# Mutating a nanobody against an Actinomyces iron transporter protein

Target, the ATP-binding protein of an Actinomyces iron ABC transporter: MTRVLLLDDVSLHRGSTQILDHLSWRVDEGQHWVVLGPNGAGKTTAARIAGARLFPSSGAVEVLGRRLGRVDISELHPRIGLSSSAMASTFQAGDRVLDIVLSASYGRIGVWREEYEDKDTERATALLTALGSGALIERPWASLSSGERKRVEIARALMPDPELLILDEPASGLDVAGREQLLGALSQIVATPSSPTMIMVTHHLEEIPVGFTHALALRDGRAVGAGALDEVLTSSTMSAAFGLPLEIARDRGRFTARGLSGPAVRSGDHQS

Starting binder, a 112-residue nanobody: EVQLVESGGGLVQAGGSLRLSCVASGIDFDEIMRAWYRQPPGNERDWVATISEGGTLYADSVKGRFTVSRDNAKNTLYLQMNSLEPEDTATYYCWDFDFRIWGQGTLVTVSS

Co-folded model of the target and the binder:
Amino acid sequence: MTRVLLLDDVSLHRGSTQILDHLSWRVDEGQHWVVLGPNGAGKTTAARIAGARLFPSSGAVEVLGRRLGRVDISELHPRIGLSSSAMASTFQAGDRVLDIVLSASYGRIGVWREEYEDKDTERATALLTALGSGALIERPWASLSSGERKRVEIARALMPDPELLILDEPASGLDVAGREQLLGALSQIVATPSSPTMIMVTHHLEEIPVGFTHALALRDGRAVGAGALDEVLTSSTMSAAFGLPLEIARDRGRFTARGLSGPAVRSGDHQS
Amino acid sequence: EVQLVESGGGLVQAGGSLRLSCVASGIDFDEIMRAWYRQPPGNERDWVATISEGGTLYADSVKGRFTVSRDNAKNTLYLQMNSLEPEDTATYYCWDFDFRIWGQGTLVTVSS
Repeated sequence: MTRVLLLDDVSLHRGSTQILDHLSWRVDEGQHWVVLGPNGAGKTTAARIAGARLFPSSGAVEVLGRRLGRVDISELHPRIGLSSSAMASTFQAGDRVLDIVLSASYGRIGVWREEYEDKDTERATALLTALGSGALIERPWASLSSGERKRVEIARALMPDPELLILDEPASGLDVAGREQLLGALSQIVATPSSPTMIMVTHHLEEIPVGFTHALALRDGRAVGAGALDEVLTSSTMSAAFGLPLEIARDRGRFTARGLSGPAVRSGDHQS
Repeated sequence: EVQLVESGGGLVQAGGSLRLSCVASGIDFDEIMRAWYRQPPGNERDWVATISEGGTLYADSVKGRFTVSRDNAKNTLYLQMNSLEPEDTATYYCWDFDFRIWGQGTLVTVSS
């Protein structure tokens, strides 16, 4: 298996605050990982390191064959697709959706007024159509719903044909319909033979798309579990990660979590 | 509006020094990873230096002569350039890794 990401004993401090504490994590090509844990567990920091957007304080990091902190990493920019609120905040209210997606061609950032080849326009259109967003192509950014914006951001992230796609809480703020449309689009990407290796950060098990293969569970900057999705998304591991007794259920490839009640309780229709 | 603005470029004789600044606006965060790149006339953009919480890293061609630093309270990145050589002539750009944006650049010309 070709290694896409390696963290070896990685720690990171922000001032005197430790964010990651001796984290080891390996991602191989064709694996699709979800990073889980409570707020403050280090999920966003781990994703920033995986995206070559942050160097560790100690330990070793390799992304797409490049050791971070040793060499120039400029070549990684087009090889890593990123969907984040930070990047999306650079788009202007009047930017046309097609142009937003095209702006990711050739590693460019933001929307620039440049000539694009017919091949670029065809690819951008195909990506938007595949994500259920073909009707949005000519619309201004400001006219989109939050869910529509997220699908456009993913289409943009895929435009350079990356080897690694990083999604930082992509379903955050979406209602049920928007969330389920986004997760369906992500499952279709995963099913595509040329799909990138994917890393998705979330703290909601309900947001894991069908087709994801692996999980990293974090708590206080440490891995509580790492490996195949079914091995990590257990009641025991999730309870340890979130610091709460949890019951995990799986139905047709989707996961849910609920808190466990104490001893059996007579309260209406419930017993535990 | 999120943007980076470089300044401090100009004409300097070989052996001289300049200090470049990159002010970020519209960005509200504590810790960032940023870099300096340069584009010599008629050439591709080359990496110069990177700063993050994990430390600093320099291209071999500038080690010992250039120092990158930052002032997080002012959201400003600095590049102190000493012992300048004509080969350092370039437009210098600031890069933010989270927003994936460039500044407009500031021109440094080093005369022999």

The site was built around a target loop containing Arg53, Leu54 and Phe55, with Arg14 on a strand and Ile73, Ser74 and His77 in a helix. It offered both nonpolar surface and several positively charged arginines. The starting nanobody met it with all three binding loops (CDR1, CDR2 and CDR3) and the framework residues Tyr37 and Trp47.

All structures and binding outcomes here came from computation, and none was measured. Residues are numbered sequentially along each chain, without an antibody numbering scheme. Every mutation was made in the binder, and each candidate was built on and compared with the best design so far, called the incumbent.

## 1. Ser52Thr

Ser52Thr amounted to a large downgrade in predicted binding. In the starting design, CDR2 residue Ser52 lay against the target's Phe55. Threonine keeps the hydroxyl and adds a methyl group, yet this candidate could not be placed on the target with confidence. That left no reliable contacts to explain why so small a change cost so much. The starting design remained the incumbent.

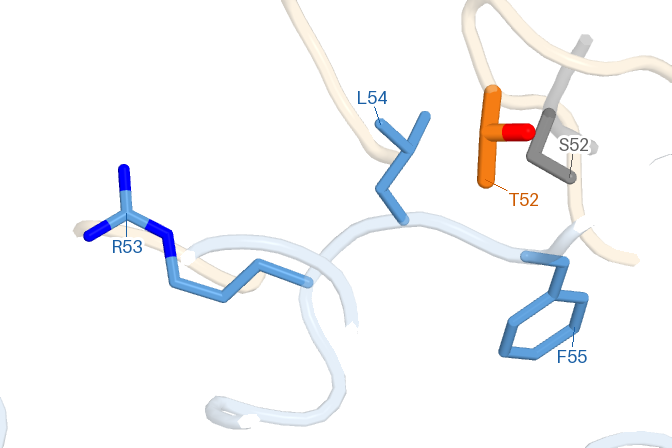
Ser52Thr beside target Arg53, Leu54 and Phe55, with the old side chain in gray, the new one in orange and the target's residues in blue. Each close-up shows one of several predicted models, with close polar atoms joined by dashes; some don't hold up in repeat predictions, and the text doesn't count them.

## 2. Ser52Thr/Glu53Asp

Introduced into the incumbent, Ser52Thr/Glu53Asp produced a large loss in predicted binding. Thr52 rested on the target's Leu54, whereas serine had rested on Phe55. Next door in CDR2, Glu53 had only grazed target His13, Arg14 and Ser57, and the shorter aspartate still grazed the first two. These modest differences did not account for the size of the loss, and the pair was dropped.

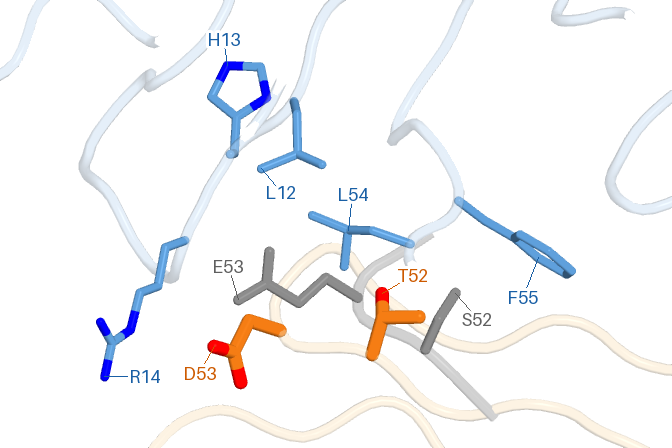
Ser52Thr/Glu53Asp with target Leu12, His13, Arg14, Leu54 and Phe55.

## 3. Glu53Arg/Ile101Gly

After Glu53Arg/Ile101Gly, the binder was predicted to hold the target far more loosely than the incumbent did. The new arginine brushed target His13, Arg14 and Gly15, bringing a positive charge near Arg14 where a negative one had been. In CDR3, Ile101 had packed against the target's Thr90, and glycine kept no lasting contact. The binder also shifted, and its Thr50 came off target Phe55. Charge repulsion and lost packing were both plausible causes, but could not be separated. Neither mutation was kept.

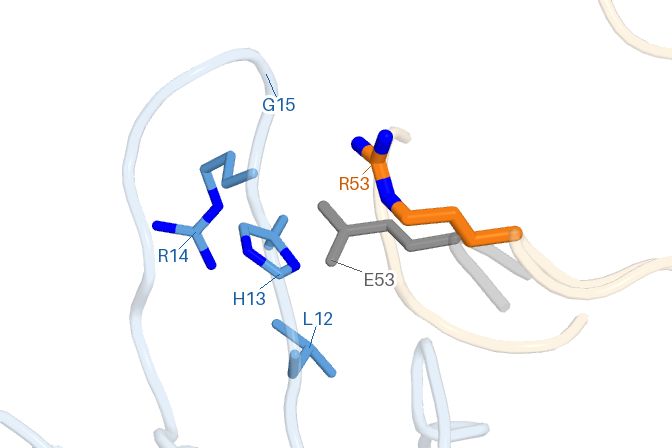
Glu53Arg near target Leu12, His13, Arg14 and Gly15.

## 4. Leu57Gly/Arg100Tyr

Leu57Gly/Arg100Tyr counted as an upgrade to predicted binding. In CDR2, Leu57 had packed against target Gly69 and Arg70, while glycine only skimmed Phe55 and Gly69. In CDR3, Arg100 had hydrogen-bonded to the backbone of target His77 and Ile80 and leaned on Leu82 and Met87. Of these, tyrosine kept only Met87.

Although both positions gave up contacts, the binder settled into a different pose. Its Tyr37 gained packing and a hydrogen bond with target Asp72, and its Trp47 reached target Arg70. In exchange, binder Tyr37, Trp95 and Phe97 lost their packing against target Ser74, His77 and Arg53, respectively. Removing the leucine may have let the framework sit closer, and removing a positive charge may have suited an arginine-rich site, but neither mutation was tested alone. The double mutant became the incumbent.

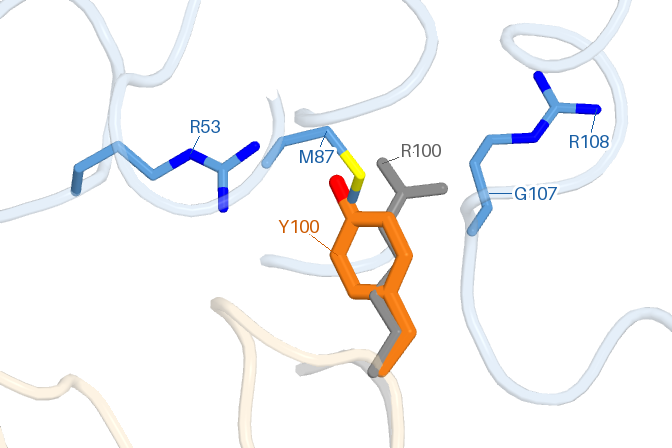
Arg100Tyr with target Arg53, Met87, Gly107 and Arg108, the old binder laid onto the new pose.

## 5. Glu53Asp

On the new incumbent, Glu53Asp produced a loss in predicted binding. Glu53 had packed against the target's Arg14, and aspartate formed a salt bridge with it instead. Elsewhere, binder Met33 gained a backbone-to-backbone hydrogen bond with target Arg53 and binder Phe99 picked up target Met87, while binder Trp47 lost target Arg70. The apparent gains made the result hard to explain from contacts, and showed that a new salt bridge need not improve the whole interface. Glu53 stayed.

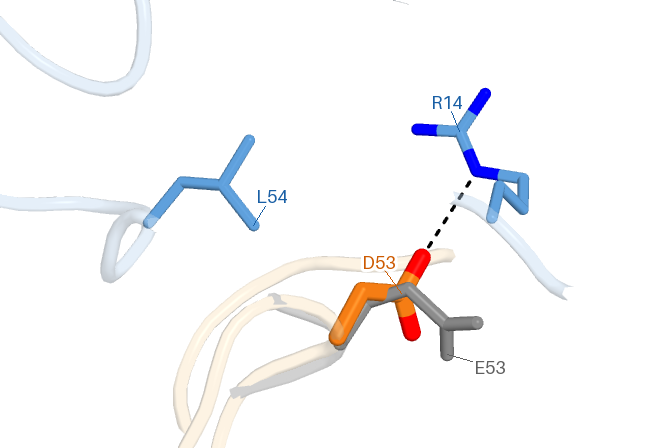
Glu53Asp beside target Arg14 and Leu54.

## 6. Gly54Ala

With Gly54Ala, the binder's modelled grip on the target was far looser than the incumbent's. The backbone of Gly54, in CDR2, had made a hydrogen bond to the target's Ser57. The alanine variant had no dependable pose. Glycine allows close approach and backbone angles that other residues resist, so even a methyl group may have crowded the target or distorted the turn. Gly54 was retained.

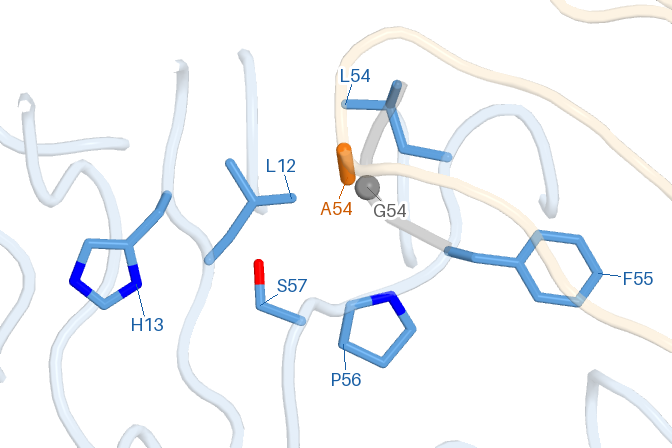
Gly54Ala among target Leu12, His13, Leu54, Phe55, Pro56 and Ser57.

## 7. Ser52Asp

Ser52Asp was a large downgrade in computed binding. In the incumbent, Ser52 packed against target Leu54 and hydrogen-bonded to the backbone of Phe55. Aspartate instead lay against target Arg70 and formed a salt bridge with it, in a shifted pose. Binder Ile32, Tyr37 and Trp95 gained packing with target Arg48, Ser74 and His77, respectively, but binder Met33, Tyr37 and Thr50 lost it with target Ile73, Asp72 and Phe55.

A carboxylate cannot donate a hydrogen bond as a hydroxyl does, and is costly to bury beside nonpolar groups. It probably pulled CDR2 out of a better arrangement, and the mutation was discarded.

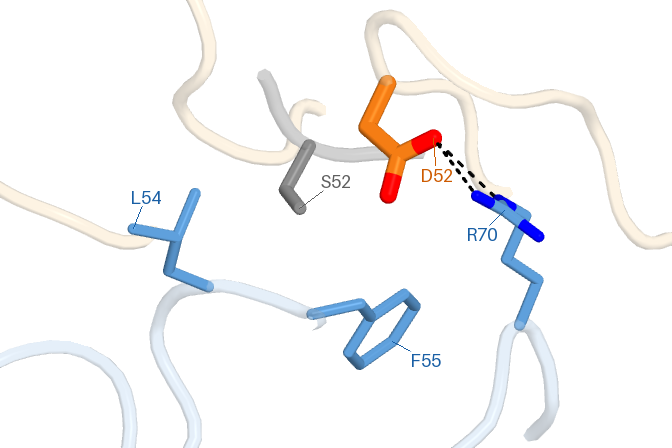
Ser52Asp with target Leu54, Phe55 and Arg70.

## 8. Gly55Arg

Placed in the incumbent, Gly55Arg produced a large drop in predicted binding. This second CDR2 glycine had made only glancing contact with target Phe55 and Pro56. With arginine there, no convincing pose emerged. Light contact evidently did not mean spare room: a long, charged side chain may not have fitted so near the target loop, or the turn may have needed glycine's flexibility. The incumbent was unchanged.

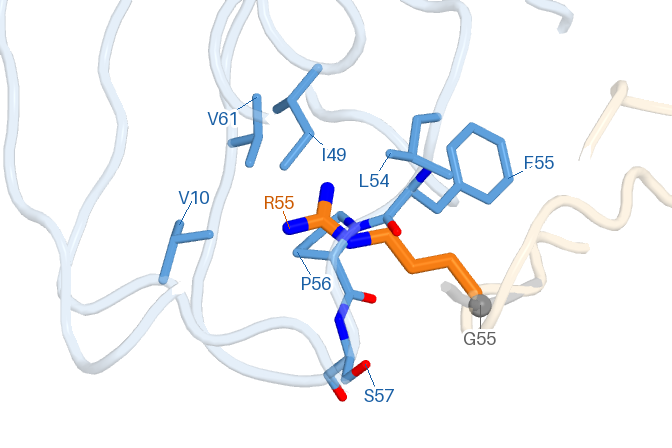
Gly55Arg, laid onto the earlier design's pose, with target Val10, Ile49, Leu54, Phe55, Pro56, Ser57 and Val61.

## 9. Gly57Glu

After Gly57Glu, the binder was expected to hold on far more weakly than the incumbent. Gly57 had just skimmed target Phe55 and Gly69, and the glutamate variant could not be positioned reliably. Leucine had occupied this position in the starting pose, so a side chain was not impossible here. The newer pose may have left less space, or a charge may have sat poorly beside the phenylalanine ring. Gly57 stayed.

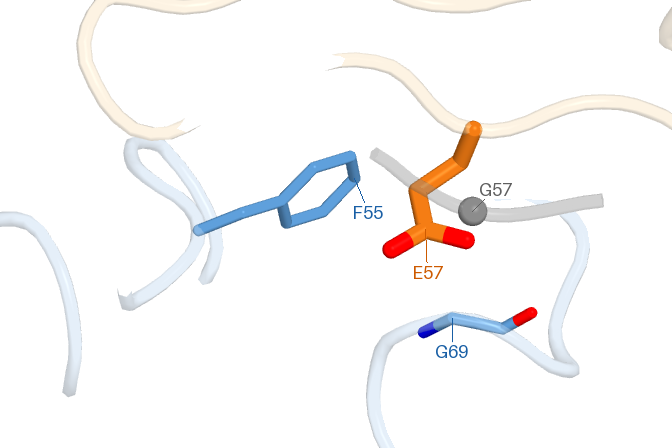
Gly57Glu next to target Phe55 and Gly69.

## 10. Thr56Lys/Gly57Pro

Thr56Lys/Gly57Pro represented a large downgrade to predicted binding. Both original CDR2 residues had lightly touched target Phe55 and Gly69, and the double mutant gave no trustworthy pose. Lysine added positive charge in the neighborhood of target Arg70, while proline restricted the backbone and removed its amide hydrogen. Either could have been responsible, and both were dropped.

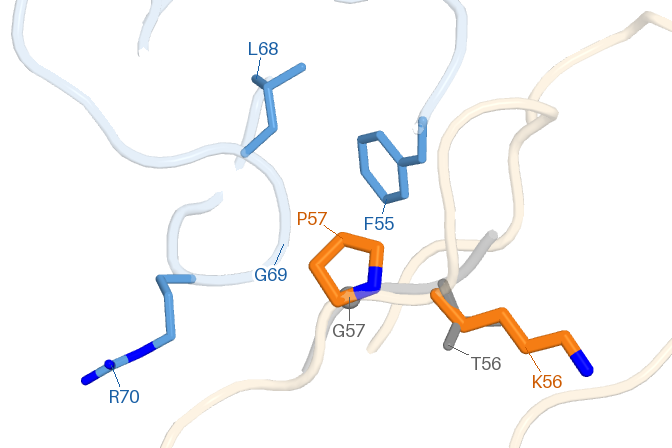
Thr56Lys/Gly57Pro, laid onto the earlier design's pose, with target Phe55, Leu68, Gly69 and Arg70.

## 11. Phe97Asn

Introduced into the incumbent, Phe97Asn caused a large loss in modelled binding. The ring of Phe97, in CDR3, had covered Ile73, Ser74 and His77 on the target helix. Asparagine lost that patch and touched target Arg53 instead. A small polar amide was probably a poor substitute for a broad nonpolar face against isoleucine and histidine. Phe97 was kept.

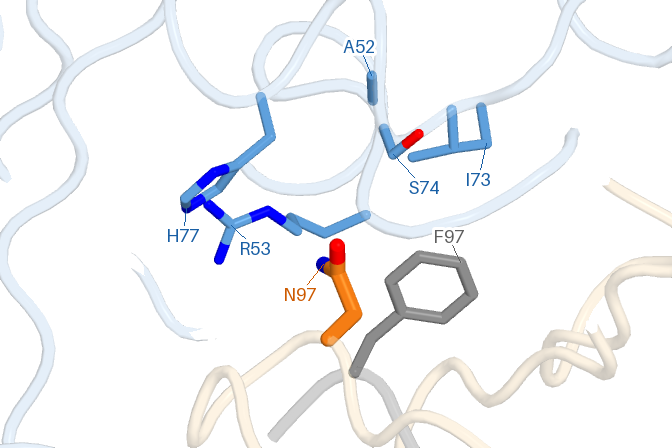
Phe97Asn with target Ala52, Arg53, Ile73, Ser74 and His77.

## 12. Gly55Ser/Phe97Asp

With Gly55Ser/Phe97Asp, the predicted hold on the target was far looser than the incumbent's. The candidate added a side chain where Gly55 had brushed target Phe55 and Pro56, and put a charge where Phe97 had covered the target helix. No reliable pose was found. The result agreed with the earlier losses at both positions, but did not show whether serine alone would be tolerated. Neither mutation was carried forward.

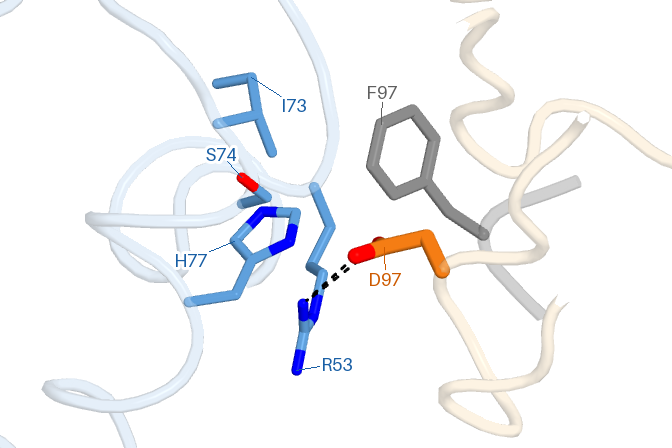
Phe97Asp facing target Arg53, Ile73, Ser74 and His77.

## 13. Ser52Thr

Ser52Thr, this time on the Leu57Gly/Arg100Tyr background, was an upgrade to predicted binding. Threonine preserved serine's packing against target Leu54 and its hydrogen bond to the Phe55 backbone, and added packing against Phe55. Binder Gly55 also gained a backbone-to-backbone hydrogen bond with that residue. The extra methyl group plausibly filled space and steadied the turn.

The same mutation had been a large predicted loss in the starting design, so its value apparently depended on the surrounding sequence and pose. This candidate became the incumbent.

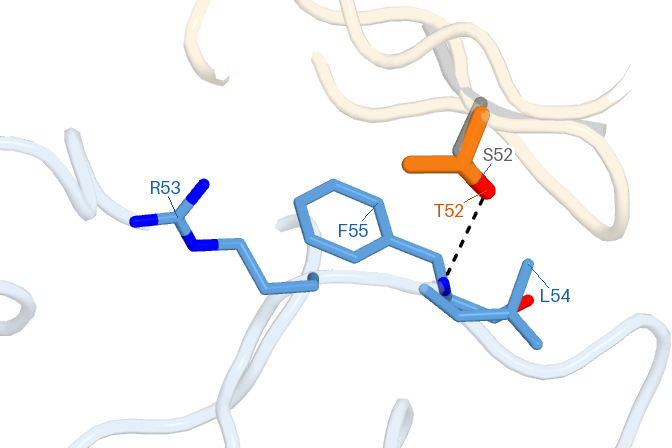
Ser52Thr against target Arg53, Leu54 and Phe55.

## 14. Glu53Asp

Added to the Thr52 incumbent, Glu53Asp produced essentially no net change in predicted binding. Glu53 had formed salt bridges with target Arg14 and Arg48, whereas aspartate only grazed target His13 and Leu54. The contacts did not explain why losing these bridges cost so little, although ion pairs exposed to water often contribute little net energy. With nothing gained, Glu53 stayed.

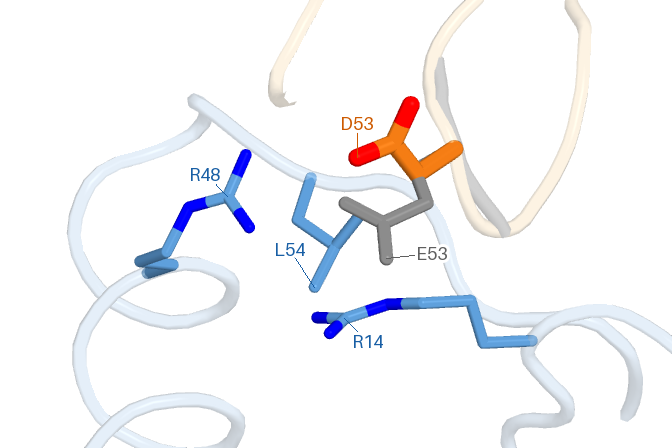
Glu53Asp with target Arg14, Arg48 and Leu54.

## 15. Met33Leu

After Met33Leu, the binder was predicted to hold the target more tightly than the incumbent did. In CDR1, Met33 had touched target Arg53, Phe55, Ile73 and His77. Leucine kept only Arg53 and Ile73, and binder Tyr100 lost a hydrogen bond to target Arg53. The gain was therefore not evident from the contacts. Leucine is similarly nonpolar but less flexible, so it may have paid a smaller price for being fixed in place. The mutation was kept.

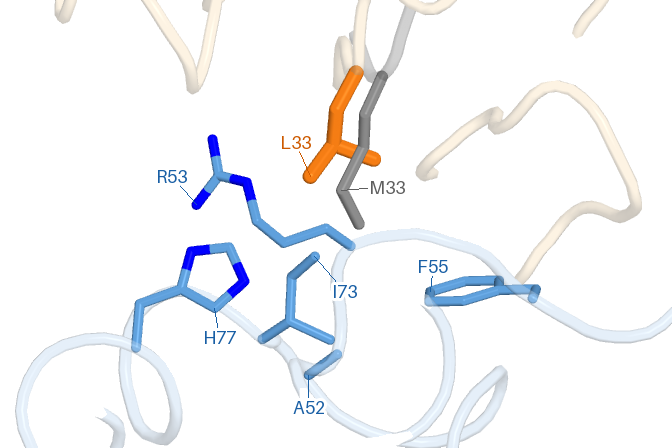
Met33Leu among target Ala52, Arg53, Phe55, Ile73 and His77.

## The final design

The best design overall carried Met33Leu/Ser52Thr/Leu57Gly/Arg100Tyr. Its predicted binding was far better than that of the starting nanobody, and its interface was modelled with confidence.

Final sequence: EVQLVESGGGLVQAGGSLRLSCVASGIDFDEILRAWYRQPPGNERDWVATITEGGTGYADSVKGRFTVSRDNAKNTLYLQMNSLEPEDTATYYCWDFDFYIWGQGTLVTVSS

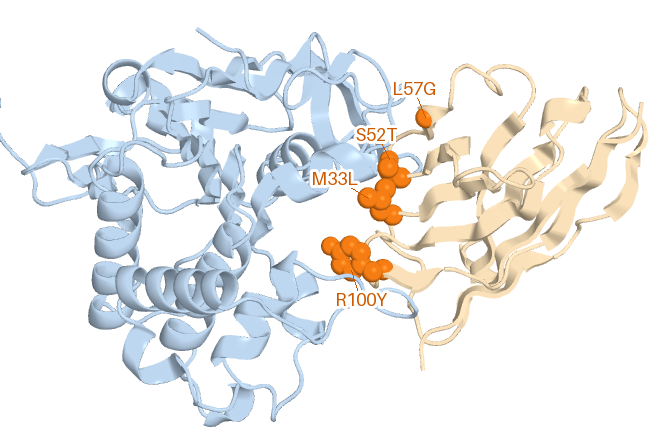
The whole final complex, with the target in pale blue, the binder in pale orange and the side chains that differ from the start as orange spheres.

## What this target wants from a binder

The predictions favored a compact CDR2 lying close along the target's Leu54 to Ser57 loop. Binder position 52 needed a small hydroxyl side chain, with threonine preferred once Gly57 and Tyr100 were present. Binder Gly54 and Gly55 hydrogen-bonded through their backbones to target Ser57 and Phe55, and Thr50 packed against Phe55. Glycine was also favored at 57 in this pose.

Around target Ile73, the predictions favored nonpolar side chains: leucine at binder position 33, and phenylalanine at 97, which also covered target Ser74 and His77. Framework Tyr37 and Trp47 engaged target Arg70 to Asp72, and Tyr100 ended up against target Gly107. Acidic binder residues met the arginines, with Glu31 and Glu53 pairing with target Arg14 and Asp98 with target Arg53. At binder position 53, aspartate never improved on glutamate.

The predictions argued against replacing the CDR2 glycines, putting aspartate at 52 or making 97 small and polar. Added positive charge in CDR2 also fared badly, though always alongside added bulk or a second mutation. Extra contacts and salt bridges were unreliable guides, and a mutation's predicted value could reverse when the rest of the binder changed.